Shaping a minibinder against the disease resistance protein RPM1

A tryptophan projecting from a β-strand was the most distinctive residue of the site studied here, on a sequence from the Vigna disease resistance protein RPM1. A 91-residue minibinder was altered against this site in successive rounds, each applied to the best design so far, termed the baseline. All structures and outcomes came from computational prediction, and none was measured in an experiment.

Target sequence: MDSLKGALGGNPCLRSLWIGKMDAECFPNEGLLPLSLTSLAISHCRNLKELDYKGLHQLSSLKTLSLCLCSNLQCLPEEGLPKSVSYLEIGECPLLKERCQKEGGKDWKKIAHIVTVKIW

Starting binder sequence: QKKKKKMTEEEAIAFAFDAIYFVSKGLPEDDDFIFFSENGEVFQLSSKEAKKIAEKVLEKYGNDMEKLKELFKKYGFPKPFYELIEKKLNQ

The two are predicted to dock like this:
């Protein structure tokens, strides 16, 4: 995480961020991600179990969220996702895919309003 | 790299497939990619640098489907990455 914080500090106006193979159980820490961010992709984070709403809710410019190959990601935050999110992709995240099913999924209510949702 | 450790070939290959997907979505040139290697090294790359790495990997392996199949299995890439890379190779 210290290496990630240092890398983000090099571009405080960052708009798009792709994070691959991060070894963390919970992400992102409050204040870690720049407020300018419009797109976030998290891929191959096999130990990631939770998304931290405290680290996401201030990202009022965030439009695109992609979560791929996060096999242990269990659910979306209880509070949901930032209201600005209009594109959500969930790929090869089996636990989260189950939670986000339209019929019976416990997290469906958190994403039903999003303009574009792709789950595969 | 001026301020960062240079990627190994395996790190570049793993990154390139993710970068091809991002580049195919039309990311602005001022975007950054941050990639963690298997050993915890962090690489920060601009969209321009990411595109160059992806192009080099496709140039090197674009005609070796057996090697690409091996790489797909090793890195567990999602289906849209398969489809994009196969489309690129068949141009």
């Amino acid at each position: 995480m210290d290496s990630l914080k240092g890398a983000l500090g090099g571009n405080p106006c960052l708009r798009s961020l792709w994070i691959g193979k991060m070894d963390a159980e919970c992400f992102p820490n409050e204040g870690l991600l720049p407020l300018s961010l419009t797109s976030l992709a998290i891929s191959h984070c096999r130990n990631l179990k939770e998304l931290d709403y405290k680290g996401l809710h201030q990202l009022s410019s965030l439009k695109t969220l992609s979560l791929c190959l996060c096999s242990n990601l269990q659910c979306l935050p209880e509070e949901g996702l930032p209201k600005s999110v209009s594109y959500l992709e969930i790929g090869e995240c089996p636990l989260l895919k189950e939670r986000c099913q339209k019929e019976g999924g416990k997290d469906w209510k958190k994403i039903a309003h999003i303009v574009t949702v792709k789950i595969w | 790299q001026k301020k960062k450790k240079k990627m190994t070939e395996e790190e570049a290959i793993a990154f390139a497939f993710d970068a091809i997907y991002f580049v195919s979505k039309g990311l602005p040139e001022d975007d950054d990619f941050i990639f963690f290697s298997e050993n915890g090294e962090v690489f920060q790359l601009s969209s321009k640098e990411a595109k160059k790495i992806a192009e080099k990997v496709l140039e090197k392996y674009g005609n070796d489907m057996e090697k690409l199949k091996e790489l797909f299995k090793k890195y567990g890439f999602p289906k849209p990455f398969y489809e994009l890379i196969e489309k690129k190779l068949n141009q």

In the starting model, the binder's first strand paired with the target strand bearing that tryptophan, W18, while its first helix lay across the target's sheet. A later loop and the fourth helix reached target H44, L69, E92 and W120.

Round 1 tried D31->K, in the loop before the binder's first strand, and the swap was predicted to boost binding greatly. Lysine, like aspartate, lay against target S16 and hydrogen-bonded to it. Elsewhere, binder Y21 and F22 gained packing against target E89 and S66, respectively, and binder D32 lost a hydrogen bond to target N11. Removing a negative charge from the binder's acidic loop may have helped, although the contacts gave no clear cause. This design became the baseline.

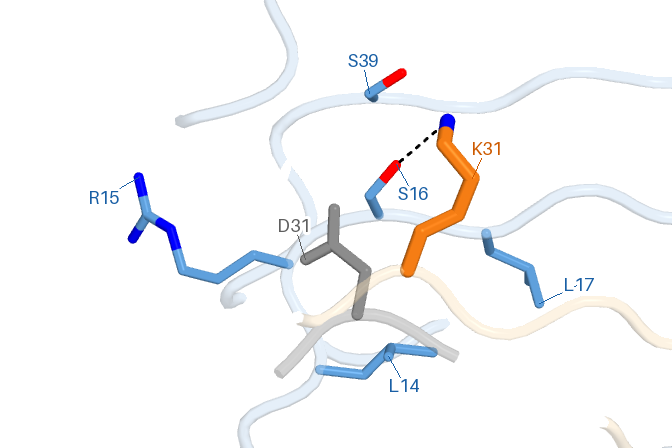
D31->K with target L14, R15, S16, L17 and S39, showing the old side chain in gray, the new in orange and target residues in blue. The close-ups each come from a single predicted structure, whose polar contacts are dashed; the text goes by what most predictions agree on, which may be fewer bonds.

In round 2, E11->D in the first helix was expected to reduce affinity sharply. Neither residue held a steady target contact, though binder A19 came away from target W18. Aspartate favors helices less than glutamate does, so an unsettled helix was a possible indirect cause. The binder kept E11.

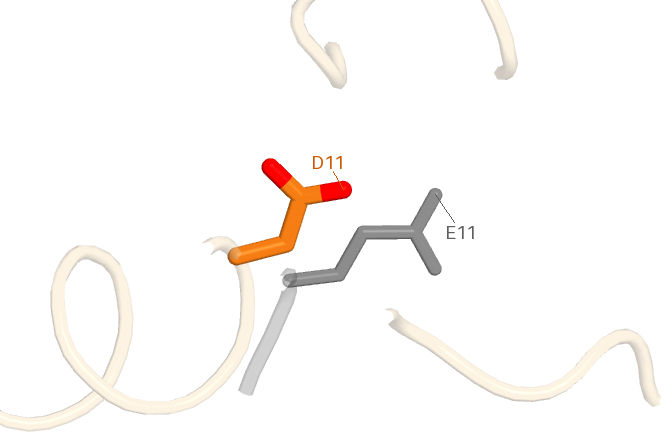
E11->D, with no target residue near enough to be drawn.

Round 3 combined D32->V in the first strand with F81->Y in the fourth helix, a pair expected to enhance affinity. Valine, which suits strands, preserved the backbone hydrogen bonds to target S16 and W18 and touched target L17 as well as L14. Tyrosine settled against target L69 and W120, where phenylalanine had made no lasting contact, while binder P80 left W120. Either gain in hydrophobic packing could have been responsible, and both swaps were carried forward.

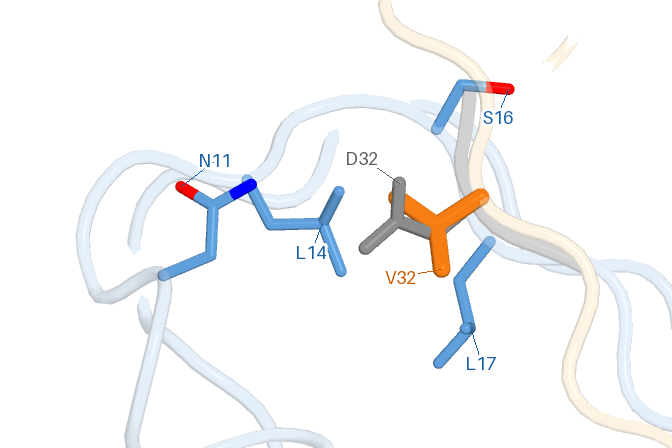
D32->V beside target N11, L14, S16 and L17.

The loop swap K31->R, in round 4, left predicted binding essentially unchanged. Arginine retained target S16, added a hydrogen bond to target S39 and leaned on W18. Losses elsewhere, including the salt bridge from binder E38 to target K21, may have offset these gains. Lysine stayed.

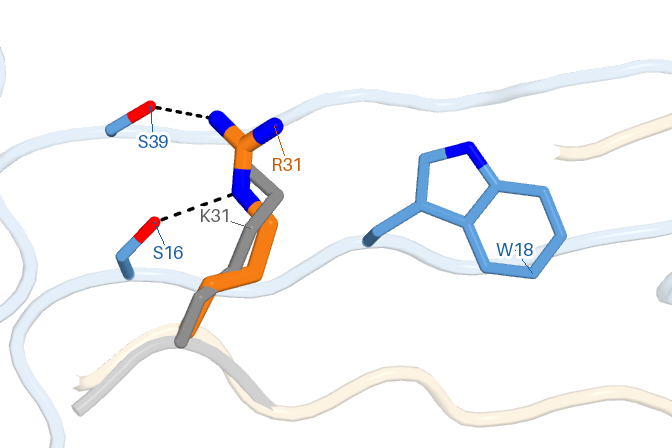
K31->R with target S16, W18 and S39.

Round 5 placed D18->Q and F22->A in the first helix and was predicted to diminish binding severely. Glutamine preserved the contacts with target W18 and S43 but not H44. Alanine reached none of the surface that phenylalanine had covered, namely target W18, A41, S66 and C68. That uncovered patch was a plausible cause, although the swaps were not tested separately. Both were discarded.

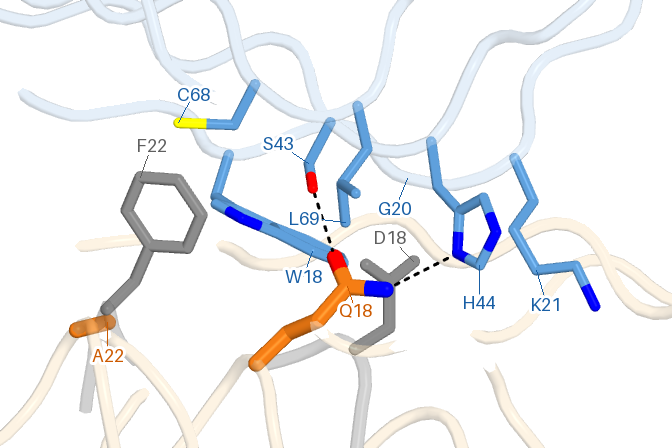
D18->Q and F22->A among target W18, G20, K21, S43, H44, C68 and L69.

In round 6, K31->Q together with Q44->F in the second strand made little difference to expected affinity, and neither was kept. Binder Q31 hydrogen-bonded to the backbone of target S16, and binder F44 rested on target A7 as its predecessor had. A positive charge at binder position 31 therefore appeared dispensable.

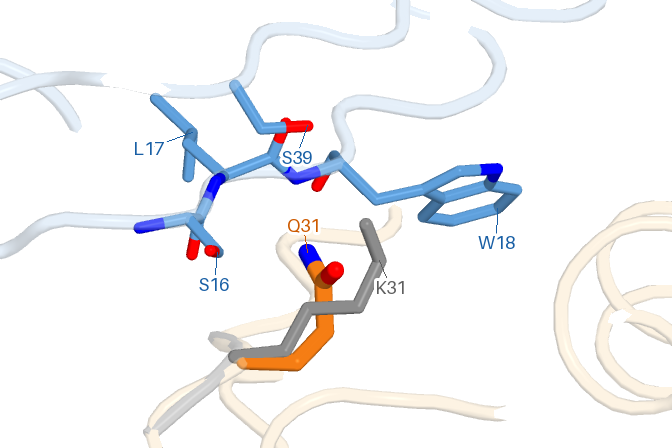
K31->Q near target S16, L17, W18 and S39.

Round 7 introduced F15->L in the first helix and F36->Q in the first strand, which were expected to reduce affinity substantially. Leucine still touched target W18. Glutamine maintained the backbone pairing with target G20 and bonded to the backbone of D23, but gave up the ring's packing against target I19, K21 and M22. A polar contact may have been poor compensation for that packing, though the leucine could also have contributed. The baseline stood.

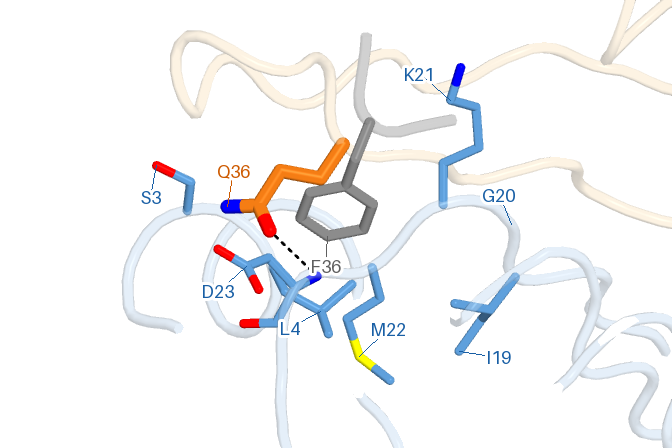
F36->Q with target S3, L4, I19, G20, K21, M22 and D23.

F15->V and V32->F, in round 8, were predicted to diminish binding markedly and were dropped. The shorter side chain at binder position 15 no longer reached target W18, and binder D18, A19 and F22 each lost some packing, suggesting a less well seated helix. The ring at binder position 32 met target L14 but not L17, so it too may have fitted poorly.

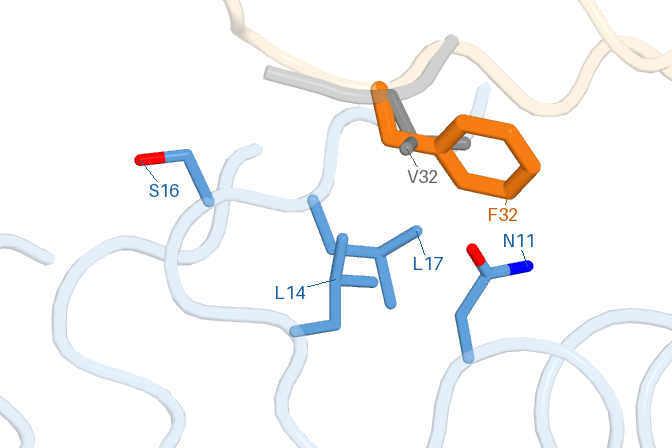
V32->F beside target N11, L14, S16 and L17.

Round 9 paired F36->I with the loop swap G76->F, and expected affinity fell steeply. Isoleucine held the backbone bond to target G20 and the contact with M22, but lost I19 and K21. The new phenylalanine only grazed target R46 and L69. Reduced packing, the loss of a flexible glycine, or both could have accounted for the result, and neither swap was retained.

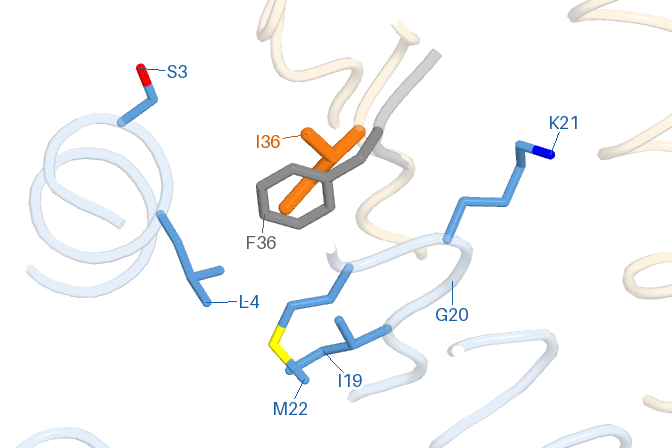
F36->I among target S3, L4, I19, G20, K21 and M22.

In round 10, F35->Y in the first strand was predicted to leave binding much as it was. Both rings lay against target W18, G20 and K21, and the added hydroxyl found no hydrogen-bond partner on the target. The baseline kept phenylalanine.

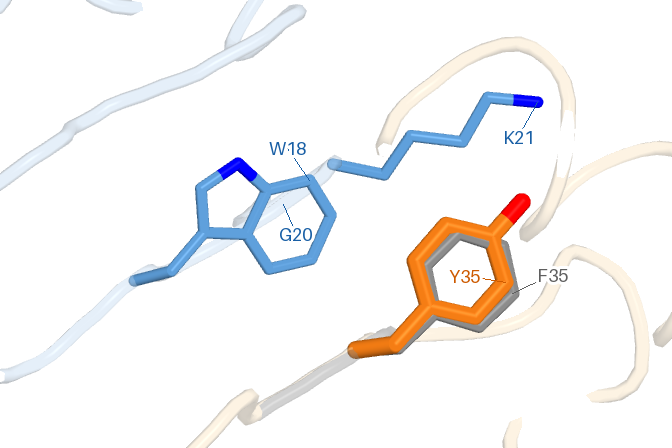
F35->Y with target W18, G20 and K21.

Round 11 joined V32->A to E38->T, in the loop after the first strand, and was expected to reduce affinity greatly. Alanine preserved the strand pairing but lost target L17, while threonine could not replace glutamate's salt bridge to target K21. Binder K31 also lost its hydrogen bond to target S16. Either swap might have been costly, and both were set aside.

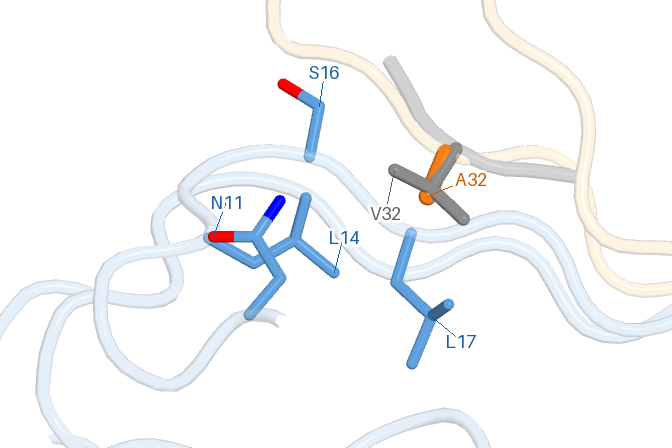
V32->A near target N11, L14, S16 and L17.

V32->I, tried alone in round 12, had no appreciable effect on predicted binding and was not adopted. Isoleucine kept the backbone bonds and the contact with target L14, but not that with L17. Touching L17 thus seemed unnecessary; a β-branched, strand-favoring side chain may have been the more relevant feature.

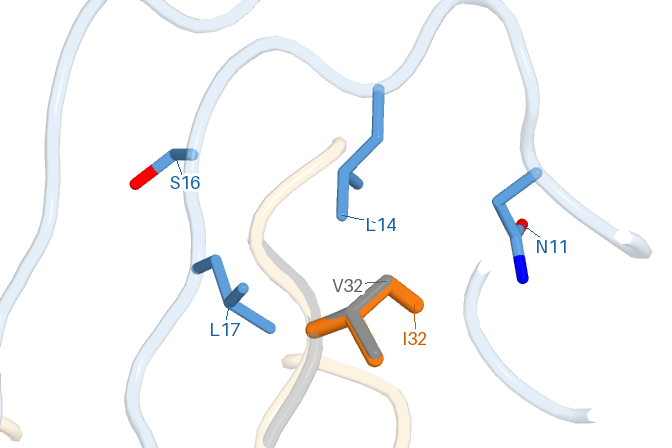
V32->I with target N11, L14, S16 and L17.

Round 13 made the swap F77->Y in the loop before the fourth helix, and expected affinity held level. Either ring covered target H44 and L69, so the hydroxyl appeared to be tolerated without adding anything useful. Binder F77 remained.

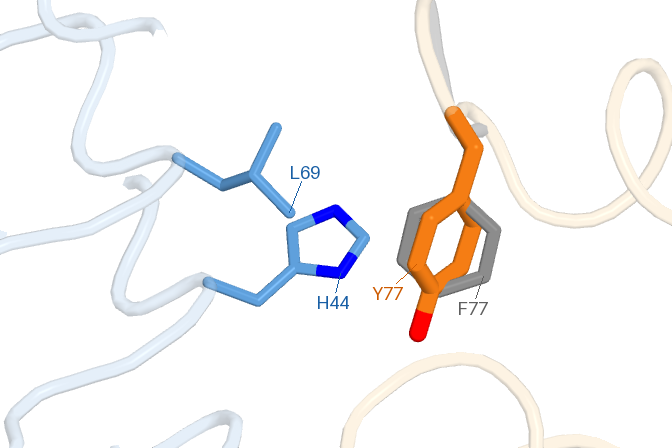
F77->Y beside target H44 and L69.

In round 14, Y21->F in the first helix and K31->T were together predicted to be neutral for binding. Phenylalanine forfeited the hydrogen bond to target E89 but still lay against E89 and W120, suggesting that the ring mattered more than its hydroxyl. Threonine reproduced lysine's contacts with target S16. The baseline was unchanged.

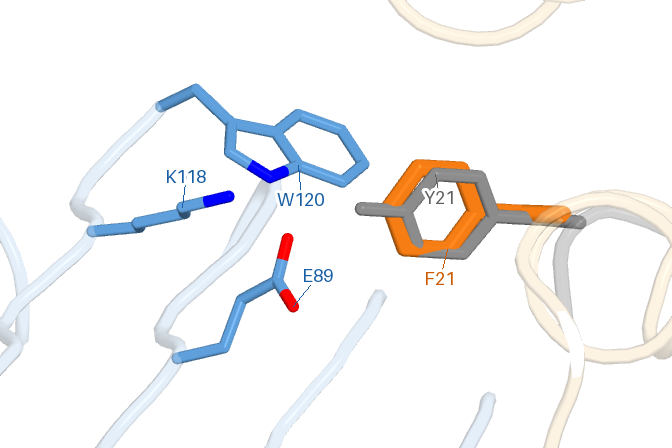
Y21->F with target E89, K118 and W120.

Round 15 combined D18->A with F33->L in the first strand and was predicted to diminish binding drastically. Both original residues had flanked target W18, and the aspartate had also engaged target S43 and H44. The variant could not be placed reliably on the target, so its contacts offered no explanation. It was rejected.

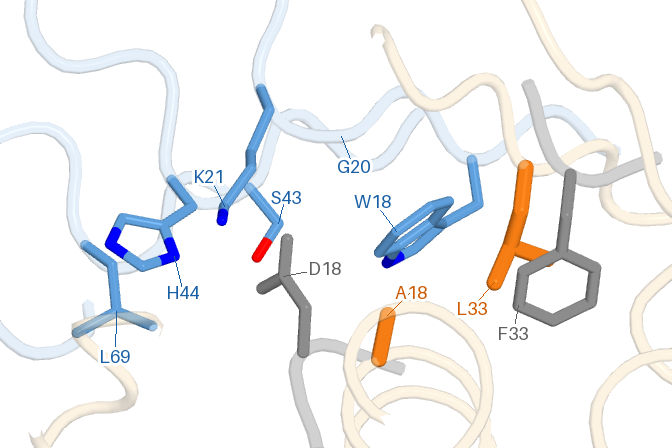
D18->A and F33->L, with the variant laid onto the earlier design's pose beside target W18, G20, K21, S43, H44 and L69.

D18->F and F22->K, in round 16, were expected to reduce affinity by a wide margin. Binder F18 touched target W18 without engaging S43 or H44, and binder K22 found no stable partner. The binder shifted, and its Y21 parted from target E89. A charged side chain probably suited the largely nonpolar patch under position 22 poorly, though the added bulk at position 18 may have shared the blame. Neither swap was kept.

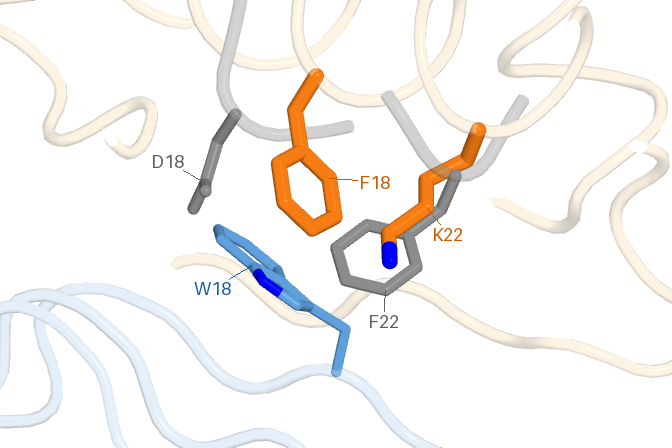
D18->F and F22->K near target W18, with the old binder laid onto the new pose.

Round 17 brought Q44->V in the second strand and the loop swap P78->G, which were predicted to boost binding. Valine stayed on target A7. Glycine exchanged proline's packing against target L69 and E92 for a backbone hydrogen bond to E92. Binder I34, F36 and P80 gained contacts with target A7, L4 and W120, respectively, although the hydrogen bond from binder D18 to target S43 and the contact of binder V42 with target S3 disappeared. A better strand residue, a more pliable loop, or both may have improved the fit. Both swaps entered the baseline.

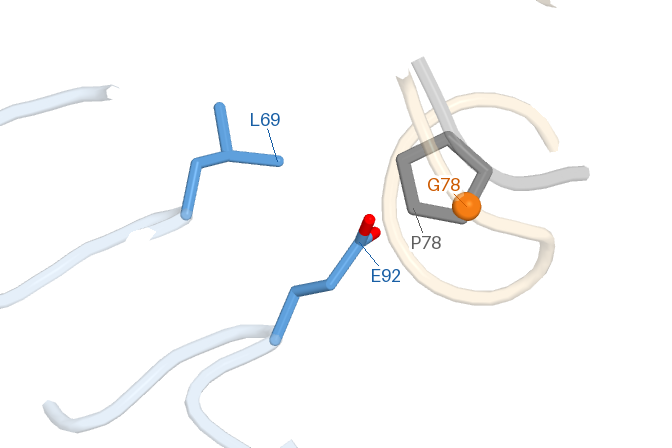
P78->G beside target L69 and E92.

In round 18, A14->I in the first helix and F35->L were expected to reduce affinity. Isoleucine merely brushed target K21 and H44, where alanine had made no steady contact, and leucine retained the ring's partners, target W18, G20 and K21. However, binder E38 lost its salt bridge, and binder I34 and V44 left target A7, hinting at a subtly poorer fit. The pair was not carried forward.

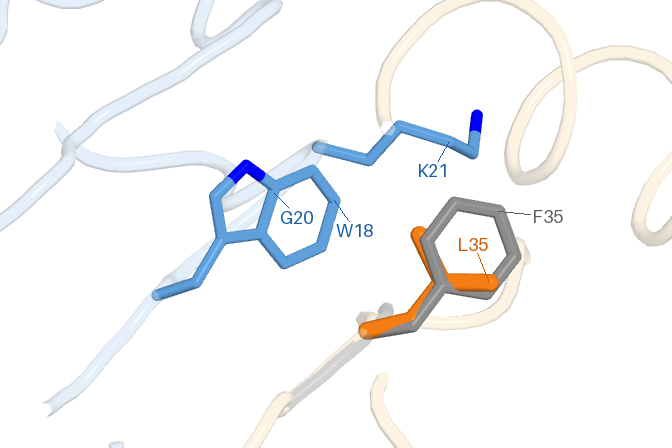
F35->L with target W18, G20 and K21.

Round 19 tested F33->W and F36->L, and predicted binding diminished. Tryptophan still rested on target W18. Leucine kept target G20 and M22 but lost L4, I19 and K21, and binder I34 and V44 drew away from target A7. This resembled the earlier replacements of binder F36, although each had come with another swap. The baseline was retained.

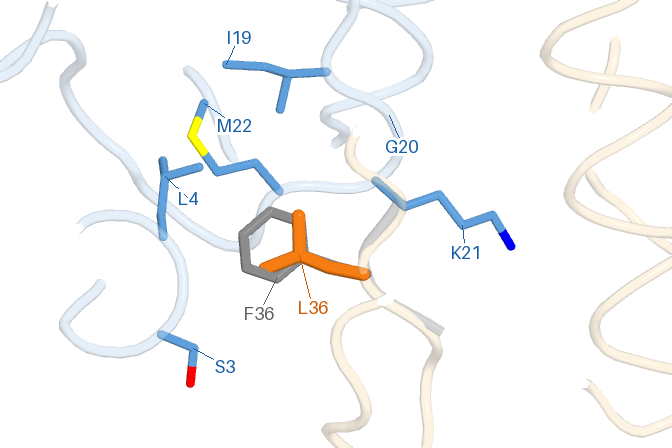
F36->L among target S3, L4, I19, G20, K21 and M22.

The best design overall was that of round 17, carrying D31->K, D32->V, Q44->V, P78->G and F81->Y. Its interface was modelled with confidence, and together its swaps were expected to enhance affinity greatly over the start.

Final binder sequence: QKKKKKMTEEEAIAFAFDAIYFVSKGLPEDKVFIFFSENGEVFVLSSKEAKKIAEKVLEKYGNDMEKLKELFKKYGFGKPYYELIEKKLNQ

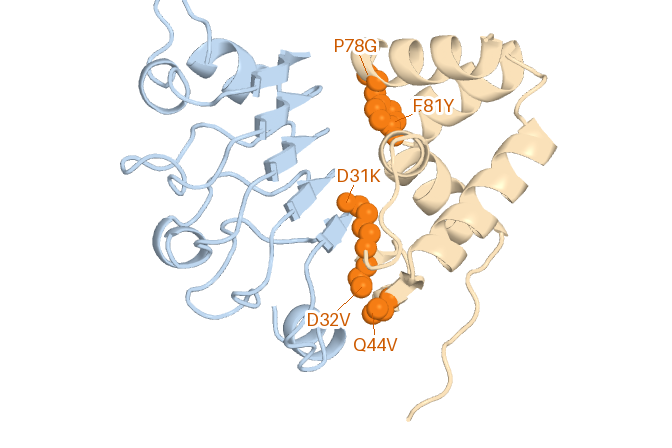
The whole final complex, with the target in pale blue, the binder in pale orange and side chains that differ from the start as orange spheres.

The predictions favored a binder that paired its first strand with the backbone of target S16, W18 and G20 and surrounded the tryptophan with its own F15, D18, A19, F22, F33 and F35. Along that binder strand, they favored valine or isoleucine at 32, phenylalanine or tyrosine at 35, and phenylalanine at 36 to cover target L4, I19, K21 and M22, with binder I34 adding hydrophobic packing. At binder position 31, lysine far outperformed aspartate, and arginine, glutamine and threonine appeared comparable to lysine.

Around this core, the preferred binder placed aromatic rings at 21, 77 and 81 against the surface formed by target H44, L69, E89 and W120, and made salt bridges from its K25 to target E89 and its E38 to target K21. Binder V44 and G78 were favored as a pair, as were V32 and Y81. The predictions disfavored aspartate at binder position 11, despite its lack of target contact, and every variant that replaced binder F15, D18, F22, F33, F36 or E38, although those replacements all came in pairs of swaps and their individual costs remained inferences.